The nanobody described here covers a patch of strands and adjoining loops on a TfoX N-terminal domain-containing protein from Microbacteriaceae. Methionine and aromatic side chains make much of this surface hydrophobic, while lysines and arginines add positive charge. Every statement about binding rests on a computed assessment of the interface, and the structures too are predicted rather than measured.

Target sequence: MAKPHPDRERALERLTEVAAVLERPDVTMRRMFGSEGLAVRGKLFAFASTAGDLVVKLPEQRIGELGLDPMVMRGRPMREWAVVPYDAGEERWRTIAGEAYAFVDSISP

Starting nanobody: QLQLVESGGGLVQAGGSMRLSCAASRNIANVLMGWHRQAPGKQRELVAKIFGGGTDYADSVKGRFTISRDNTKNTVYLQMNSLKVEDTAVYYCAALDLGSSEDYWGQGTQVTVSS

Here is the predicted structure of the unmutated complex.
């Protein structure tokens, strides 16, 4: 049995509250690769990282405008994934997750 | 679109070994890949994942299972050693394409470990 990861647990708790506030019937919570995230029509737009941060999909230009760092995977920055620190607060998580929802929804067929 | 086809499952005695393969329909170098399993009456659980050179495992399989990949064959492997009856499950190959935000699942392959 995997040990609880406190930073991931509190991030998941906040992400669940963010999902409830979005109040979108087309948003589902899914679990994959040991993490939970939010999807719109099957496409992931936000998830809780193991470091306890929010990771969201946004246009590269918007990530820069928001002052967010890109998600880095094995030394490679991802152009359309950004990290929102836990310490940025729940309201910022809600606002940015809403933008990520809108973006991923807009590029979905 | 990414198609995943698992193979290598079957019946094995406890203490034995088995290797699962997951063939992908396109390049997987930049795709998060992994294996999940679902035993009867239980929720699907992560077994192992791989991205870049980094791997991670469920505690229940650490030291017994090894995930690897061959990018030239677009294939991910799960080497399972020292198998136990509780490893009996349908094993699913899974992929997350971070560019498209789409996830993909194989059809699954049955692994049955007999005492």
């Amino acid at each position: 049995m995997a040990k609880p990861h406190p930073d991931r647990e509190r991030a998941l708790e906040r992400l669940t509250e963010v999902a409830a506030v979005l109040e979108r019937p087309d948003v589902t919570m899914r679990r994959m690769f040991g993490s939970e995230g939010l999807a719109v029509r099957g496409k992931l737009f936000a998830f809780a990282s193991t470091a306890g941060d929010l990771v969201v999909k946004l246009p590269e230009q918007r990530i820069g405008e928001l002052g967010l760092d890109p998600m880095v995977m094995r030394g490679r920055p991802m152009r359309e994934w950004a990290v929102v620190p836990y310490d940025a607060g729940e309201e910022r998580w809600r606002t940015i997750a809403g933008e990520a929802y809108a973006f991923v929804d807009s590029i979905s067929p | 679109q990414l198609q995943l086809v698992e193979s290598g499952g079957g019946l094995v005695q406890a203490g034995g070994s088995m290797r699962l393969s997951c063939a992908a329909s396109r390049n997987i170098a930049n795709v998060l890949m992994g294996w999940h399993r679902q035993a009867p009456g239980k929720q699907r659980e992560l077994v192992a994942k791989i991205f870049g050179g980094g791997t991670d495992y469920a505690d229940s399989v650490k030291g017994r299972f090894t995930i690897s990949r061959d990018n030239t064959k677009n294939t991910v492997y799960l080497q399972m050693n020292s198998l136990k009856v509780e490893d009996t499950a349908v094993y699913y190959c899974a992929a997350l394409d971070l560019g498209s935000s789409e996830d993909y699942w194989g059809q699954g392959t049955q692994v049955t470990v007999s005492s």

The starting design, which is the initial lead, surrounds target Phe33 with framework and CDR residues, while CDR3 runs alongside target Lys43 and Leu44. All replacements are in the binder, and each variant is made from the current lead.

In p.Ser100Trp + p.Asp103Arg, CDR3 gives up a serine that grazes target Lys43 and an aspartate that forms a salt bridge with target Arg30 and rests against Met32. The variant scores below the starting design. No reliable binding geometry emerges; repulsion between the new arginine and target Arg30 is plausible, but the tryptophan may also contribute.

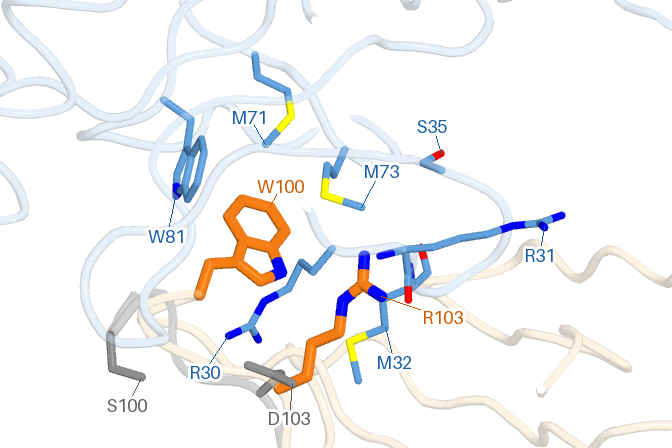
p.Ser100Trp + p.Asp103Arg overlaid on the earlier pose near target Arg30, Met32 and Trp81, with old side chains gray, new ones orange and target residues blue. These views use one predicted model apiece and draw its polar contacts as dashes; a bond that most other predictions lack is treated as absent in the text.

The variant p.Met33Thr + p.Leu98Phe alters a CDR1 methionine in slight contact with target Phe33 and a CDR3 leucine lying against target Met78 and Trp81. The modelled interface improves greatly, and both replacements pass into the current lead. Binder Phe98 keeps the leucine's packing and its backbone hydrogen bonds to target Lys57 and Trp81, and also reaches Phe47, Met71 and Met73. Binder Thr33 remains marginal. The larger ring probably fills this hydrophobic pocket better, although the two replacements are not separated.

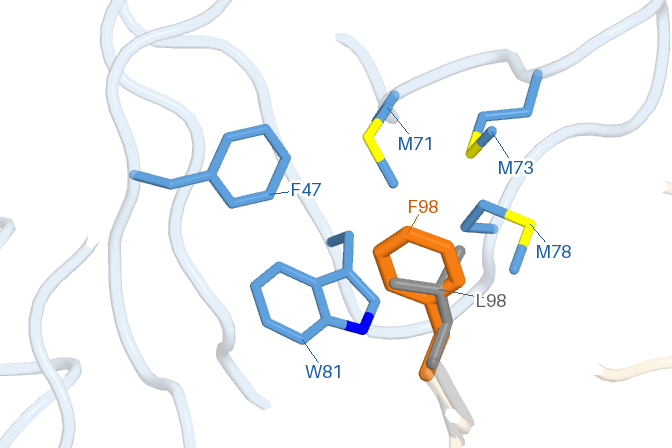
p.Leu98Phe among target Phe47, Met71, Met73, Met78 and Trp81.

With p.Ser100Asp, an acid replaces the serine bordering target Lys43. This scores below the current lead. The aspartate forms no salt bridge, and although binder Ala29 gains a backbone hydrogen bond to target Arg76 and binder Phe51 meets target Arg74, the contacts do not explain the decline.

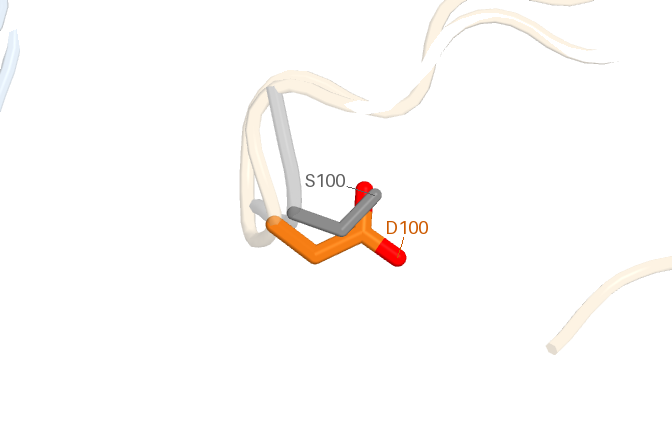
p.Ser100Asp, with no target residue near enough to be drawn.

The replacement p.Gly34Phe puts a ring on a CDR1 glycine that only brushes target Phe33. The modelled interface deteriorates sharply, and the binder cannot be placed with confidence. The glycine probably leaves room that the target's own ring needs.

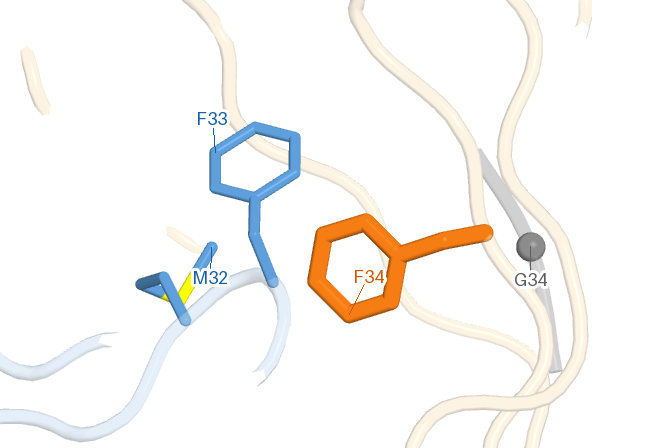
p.Gly34Phe beside target Met32 and Phe33.

In CDR2, p.Asp56Glu lengthens an acid that forms a salt bridge with target Arg74. The result scores below the current lead. Glutamate holds no stable target contact, suggesting that the pairing depends on reach as well as charge.

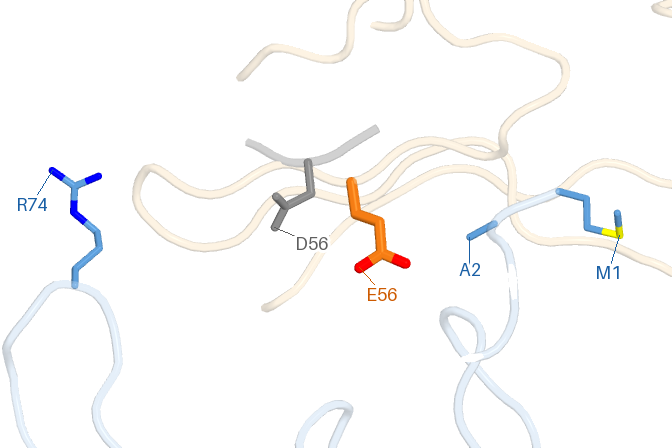
p.Asp56Glu with target Met1, Ala2 and Arg74.

The pair p.Phe51Thr + p.Leu96Glu changes a CDR2 ring resting on target Met73 and Met78 and a CDR3 leucine contacting target Phe33 and Leu44. It scores far below the current lead and yields no dependable complex. Both replacements remove hydrophobic surface, and burying a carboxylate beside target Phe33 is likely to be costly.

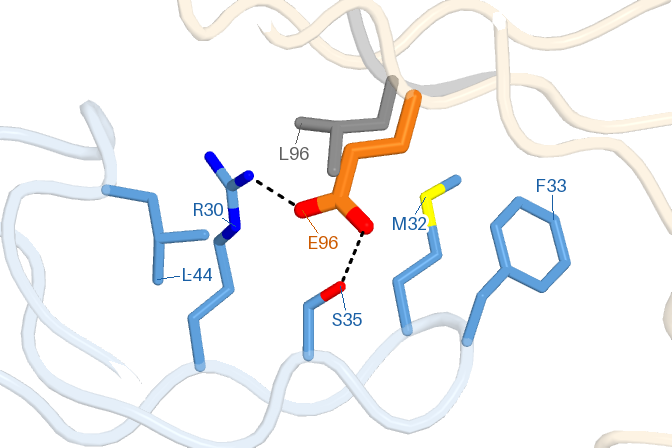
p.Leu96Glu near target Arg30, Met32, Phe33 and Leu44.

In p.Gly34Tyr, tyrosine replaces the glycine at the edge of target Phe33. A large deterioration of the modelled interface follows, leaving the binding mode uncertain. As with phenylalanine, crowding is the likely cause.

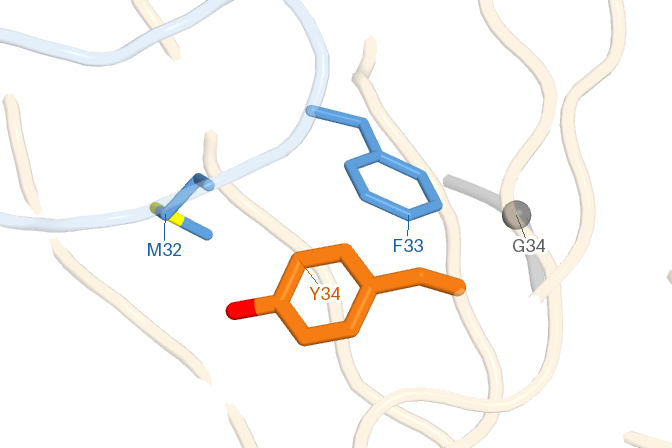
p.Gly34Tyr beside target Met32 and Phe33.

The variant p.Gly34Trp + p.Phe98Tyr enlarges the same glycine and adds a hydroxyl to the ring lodged among target Phe47, Met71, Met73, Met78 and Trp81. It scores far below the current lead, with no trustworthy placement. Bulk at binder position 34 could suffice to explain this, so the effect of Tyr98 is unresolved.

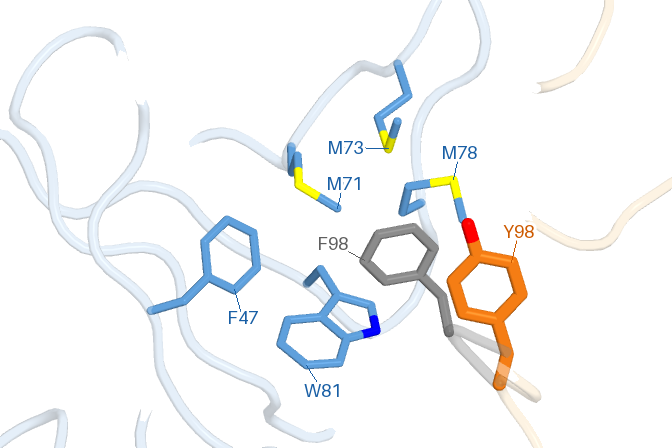
p.Phe98Tyr overlaid on the earlier pose, among target Phe47, Met71, Met73, Met78 and Trp81.

In p.Lys49Phe + p.Ser101Gln, the original CDR2 lysine lies against target Phe33, while the CDR3 serine touches target Lys43 and Leu44 and hydrogen-bonds to the Leu44 backbone through both main chain and side chain. The modelled interface deteriorates severely. The new contacts cannot be assigned, but glutamine may be too long for the serine's niche, and phenylalanine may crowd target Phe33.

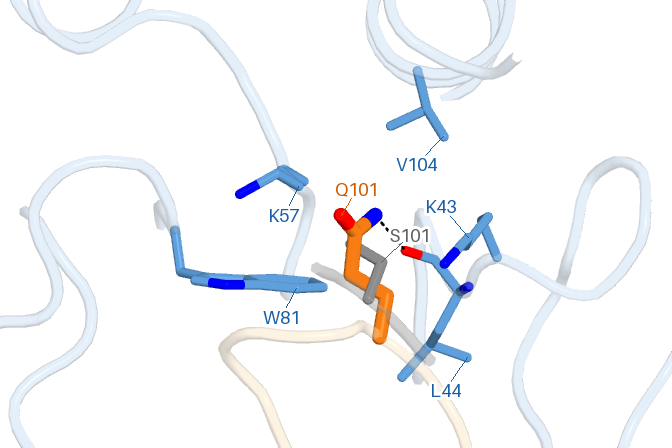
p.Ser101Gln near target Lys43, Leu44, Lys57 and Trp81.

The combination p.Phe51Gln + p.Asp103Trp replaces the ring on target Met73 and Met78 and the aspartate paired with target Arg30. This variant scores below the current lead. Binder Gln51 retains only Met73, and binder Phe98 also loses Met78, whereas Trp103 spreads over target Arg30, Met32, Ala39 and Leu44. Losses around the methionines may outweigh that added packing.

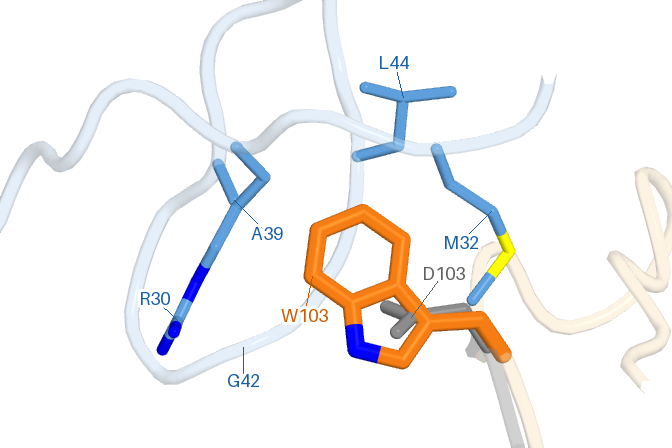
p.Asp103Trp with target Arg30, Met32, Ala39, Gly42 and Leu44.

With p.Ser100Tyr + p.Glu102Tyr, tyrosines replace two CDR3 neighbours of target Lys43: the serine that skims it and the glutamate that forms a salt bridge with it. The modelled interface deteriorates. Binder Tyr100 stays peripheral, Tyr102 lies against target Gly42 and Lys43, and binder Phe51 picks up target Arg74. The salt bridge disappears, as does the backbone hydrogen bond from binder Gly99 to target Lys57, and the new packing apparently does not compensate.

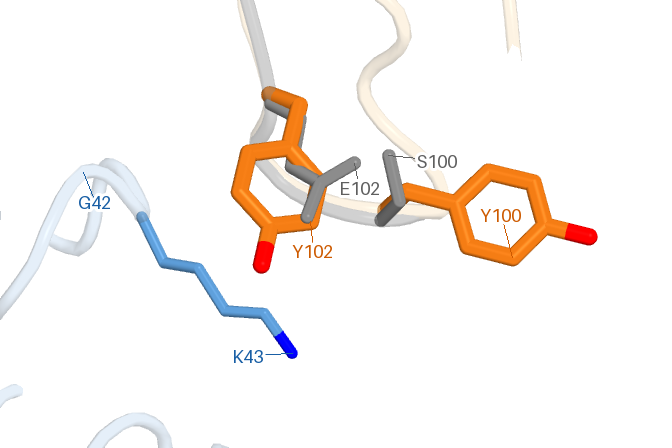
p.Ser100Tyr + p.Glu102Tyr beside target Gly42 and Lys43.

On its own, p.Phe51Gln removes the ring covering target Met73 and Met78. It scores far below the current lead. Glutamine keeps Met73 and gains a backbone hydrogen bond to target Arg74 but loses Met78, suggesting that these methionines prefer an aromatic face. The milder decline with Trp103 present implies that the tryptophan offsets some of the loss.

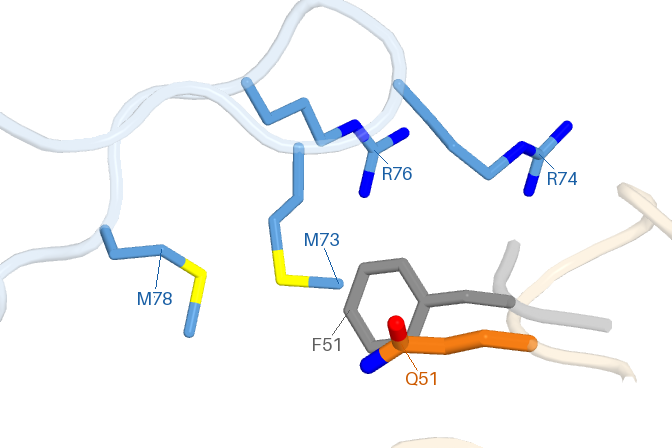
p.Phe51Gln with target Met73, Arg74, Arg76 and Met78.

The variant p.Gly54Gln + p.Ser101Thr changes a CDR2 glycine at the fringe of target Arg74 and the serine bonded to the target Leu44 backbone. Here the modelled interface deteriorates greatly, and no convincing arrangement is found. Threonine's methyl group may disturb the close backbone pairing, or CDR2 may need the glycine's flexibility.

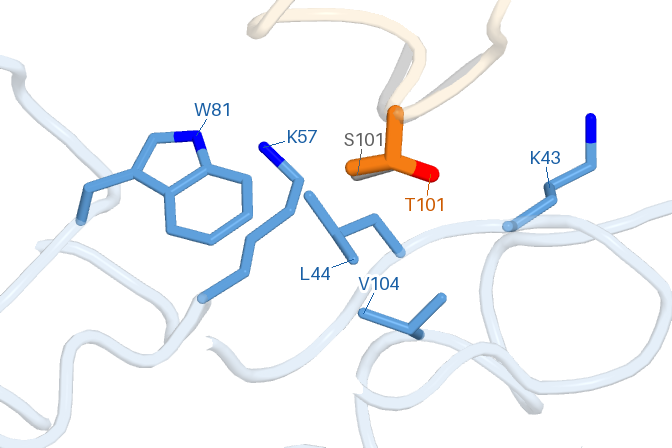
p.Ser101Thr near target Lys43, Leu44, Lys57 and Trp81.

In CDR1, p.Asn30Tyr replaces an asparagine that only lightly contacts target Arg76 in the current lead. The variant scores below that lead. Tyrosine does settle against the arginine, so the contacts offer no clear reason.

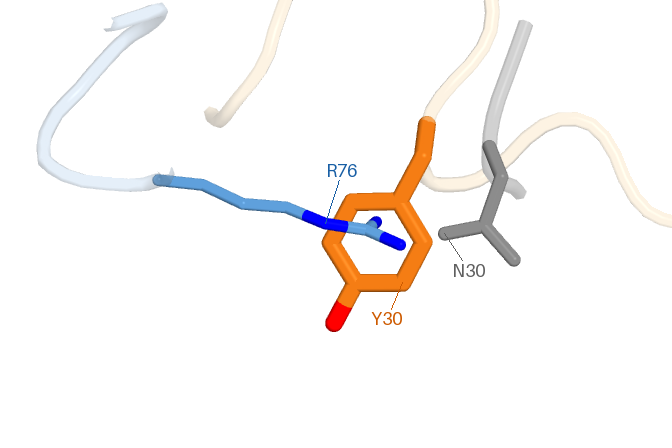
p.Asn30Tyr beside target Arg76.

The replacement p.Leu32Ile moves the branch point of a CDR1 side chain pressed against target Phe33. The modelled interface deteriorates. Isoleucine keeps the contact, so a subtler difference in shape may be responsible.

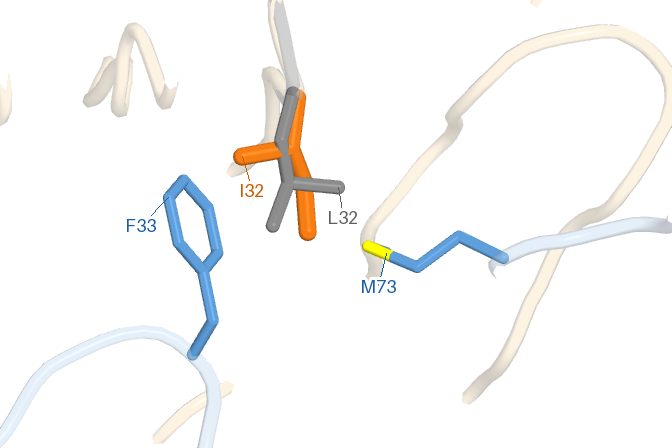
p.Leu32Ile with target Phe33 and Met73.

The pair p.Gly34Phe + p.Asp103Ser alters the glycine near target Phe33 and the aspartate on target Arg30 and Met32. It scores far below the current lead, without a credible binding geometry. Because p.Gly34Phe alone behaves similarly, little can be concluded about the serine.

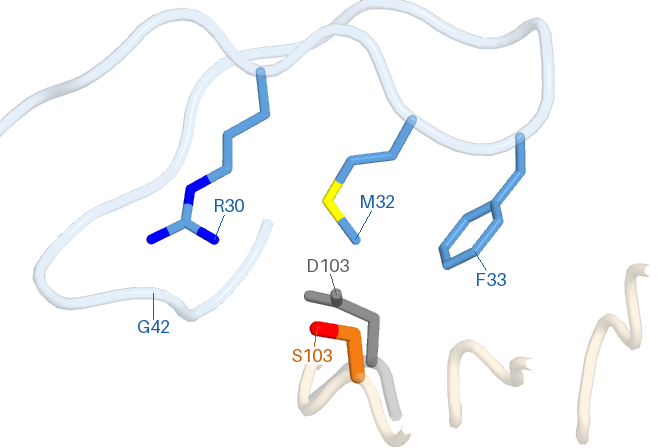
p.Asp103Ser near target Arg30, Met32, Phe33 and Gly42.

In p.Asn30Glu + p.Phe51Tyr, the residues replaced are the asparagine near target Arg76 and the ring on target Met73 and Met78. The variant scores about level with the current lead and is not carried forward. Binder Glu30 forms a salt bridge with Arg76, but Tyr51 holds only Met73, and binder Phe98 loses target Phe47. Gains and losses may cancel.

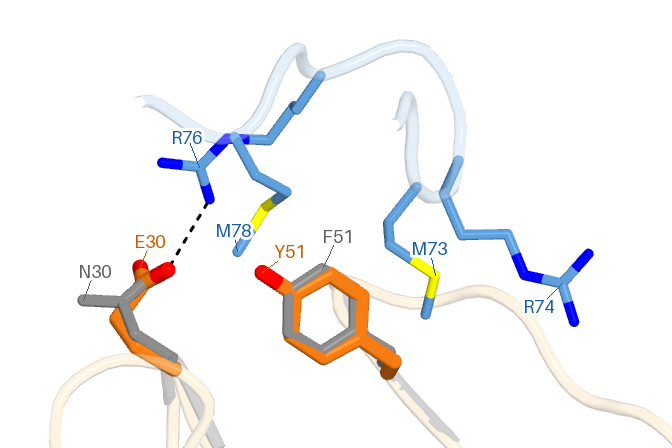
p.Asn30Glu + p.Phe51Tyr with target Met73, Arg74, Arg76 and Met78.

With p.Gly34Met + p.Phe51Ser, the glycine beside target Phe33 grows and the ring on target Met73 and Met78 gives way to a small polar group. The modelled interface deteriorates steeply, and the binder's position is unresolved. Crowding and lost aromatic packing could both contribute.

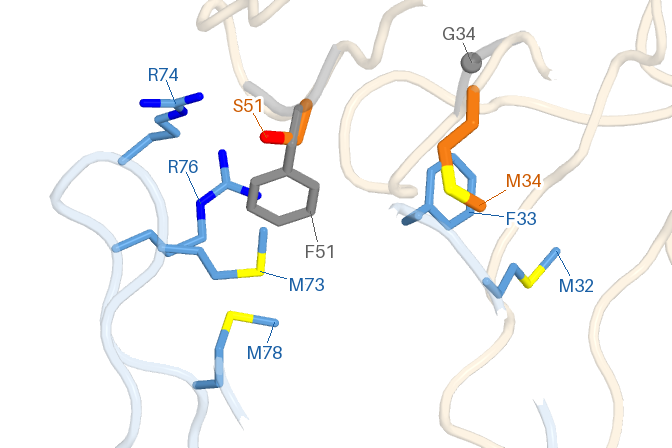
p.Gly34Met + p.Phe51Ser overlaid on the earlier pose, near target Met32, Phe33, Met73 and Met78.

The replacement p.Asp103Leu removes the acid that pairs with target Arg30 and leans on Met32. This variant scores above the current lead and succeeds it. Leucine lies against both residues without the salt bridge. The methionine and the arginine's aliphatic stem seem to favor a hydrophobic partner, consistent with the apparent benefit of tryptophan here.

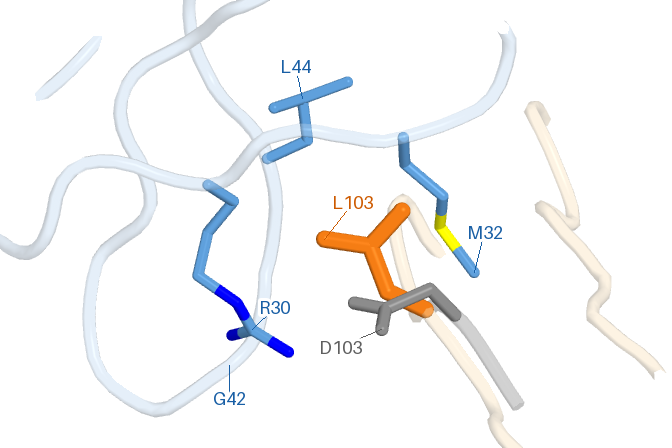
p.Asp103Leu with target Arg30, Met32, Gly42 and Leu44.

The best design overall is p.Met33Thr + p.Leu98Phe + p.Asp103Leu. It scores far above the starting nanobody, and its interface is predicted with confidence.

Final sequence: QLQLVESGGGLVQAGGSMRLSCAASRNIANVLTGWHRQAPGKQRELVAKIFGGGTDYADSVKGRFTISRDNTKNTVYLQMNSLKVEDTAVYYCAALDFGSSELYWGQGTQVTVSS

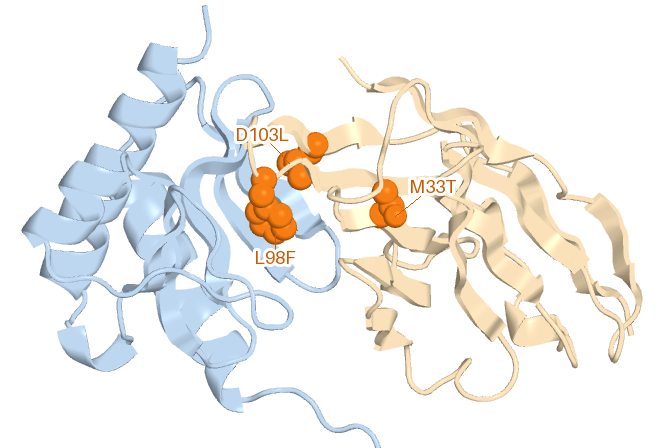
The whole final complex, with the target pale blue, the binder pale orange and the side chains that differ from the start as orange spheres.

The predictions favor a binder that meets this target's methionines with hydrophobic side chains: phenylalanine at position 98 among target Met71, Met73, Met78 and Trp81 (introduced together with binder Thr33), an aromatic ring at 51, and leucine at 103 over target Arg30 and Met32. Target Phe33 is best accommodated by a pocket that includes binder Leu32, His36, Leu46, Lys49 and Leu96, with Gly34 leaving it open. The favored polar contacts are binder Ser101 with the target Leu44 backbone, Asp56 with target Arg74 and Glu102 with target Lys43, although positions 101 and 102 are varied only alongside others.

The predictions argue most strongly against bulk at binder position 34 and loss of the ring at 51, and more tentatively against charge at 96 or a larger residue at 101. Even conservative replacements at 32 and 56 are disfavored, and no variant that changes the peripheral positions 30 or 100 improves the modelled interface.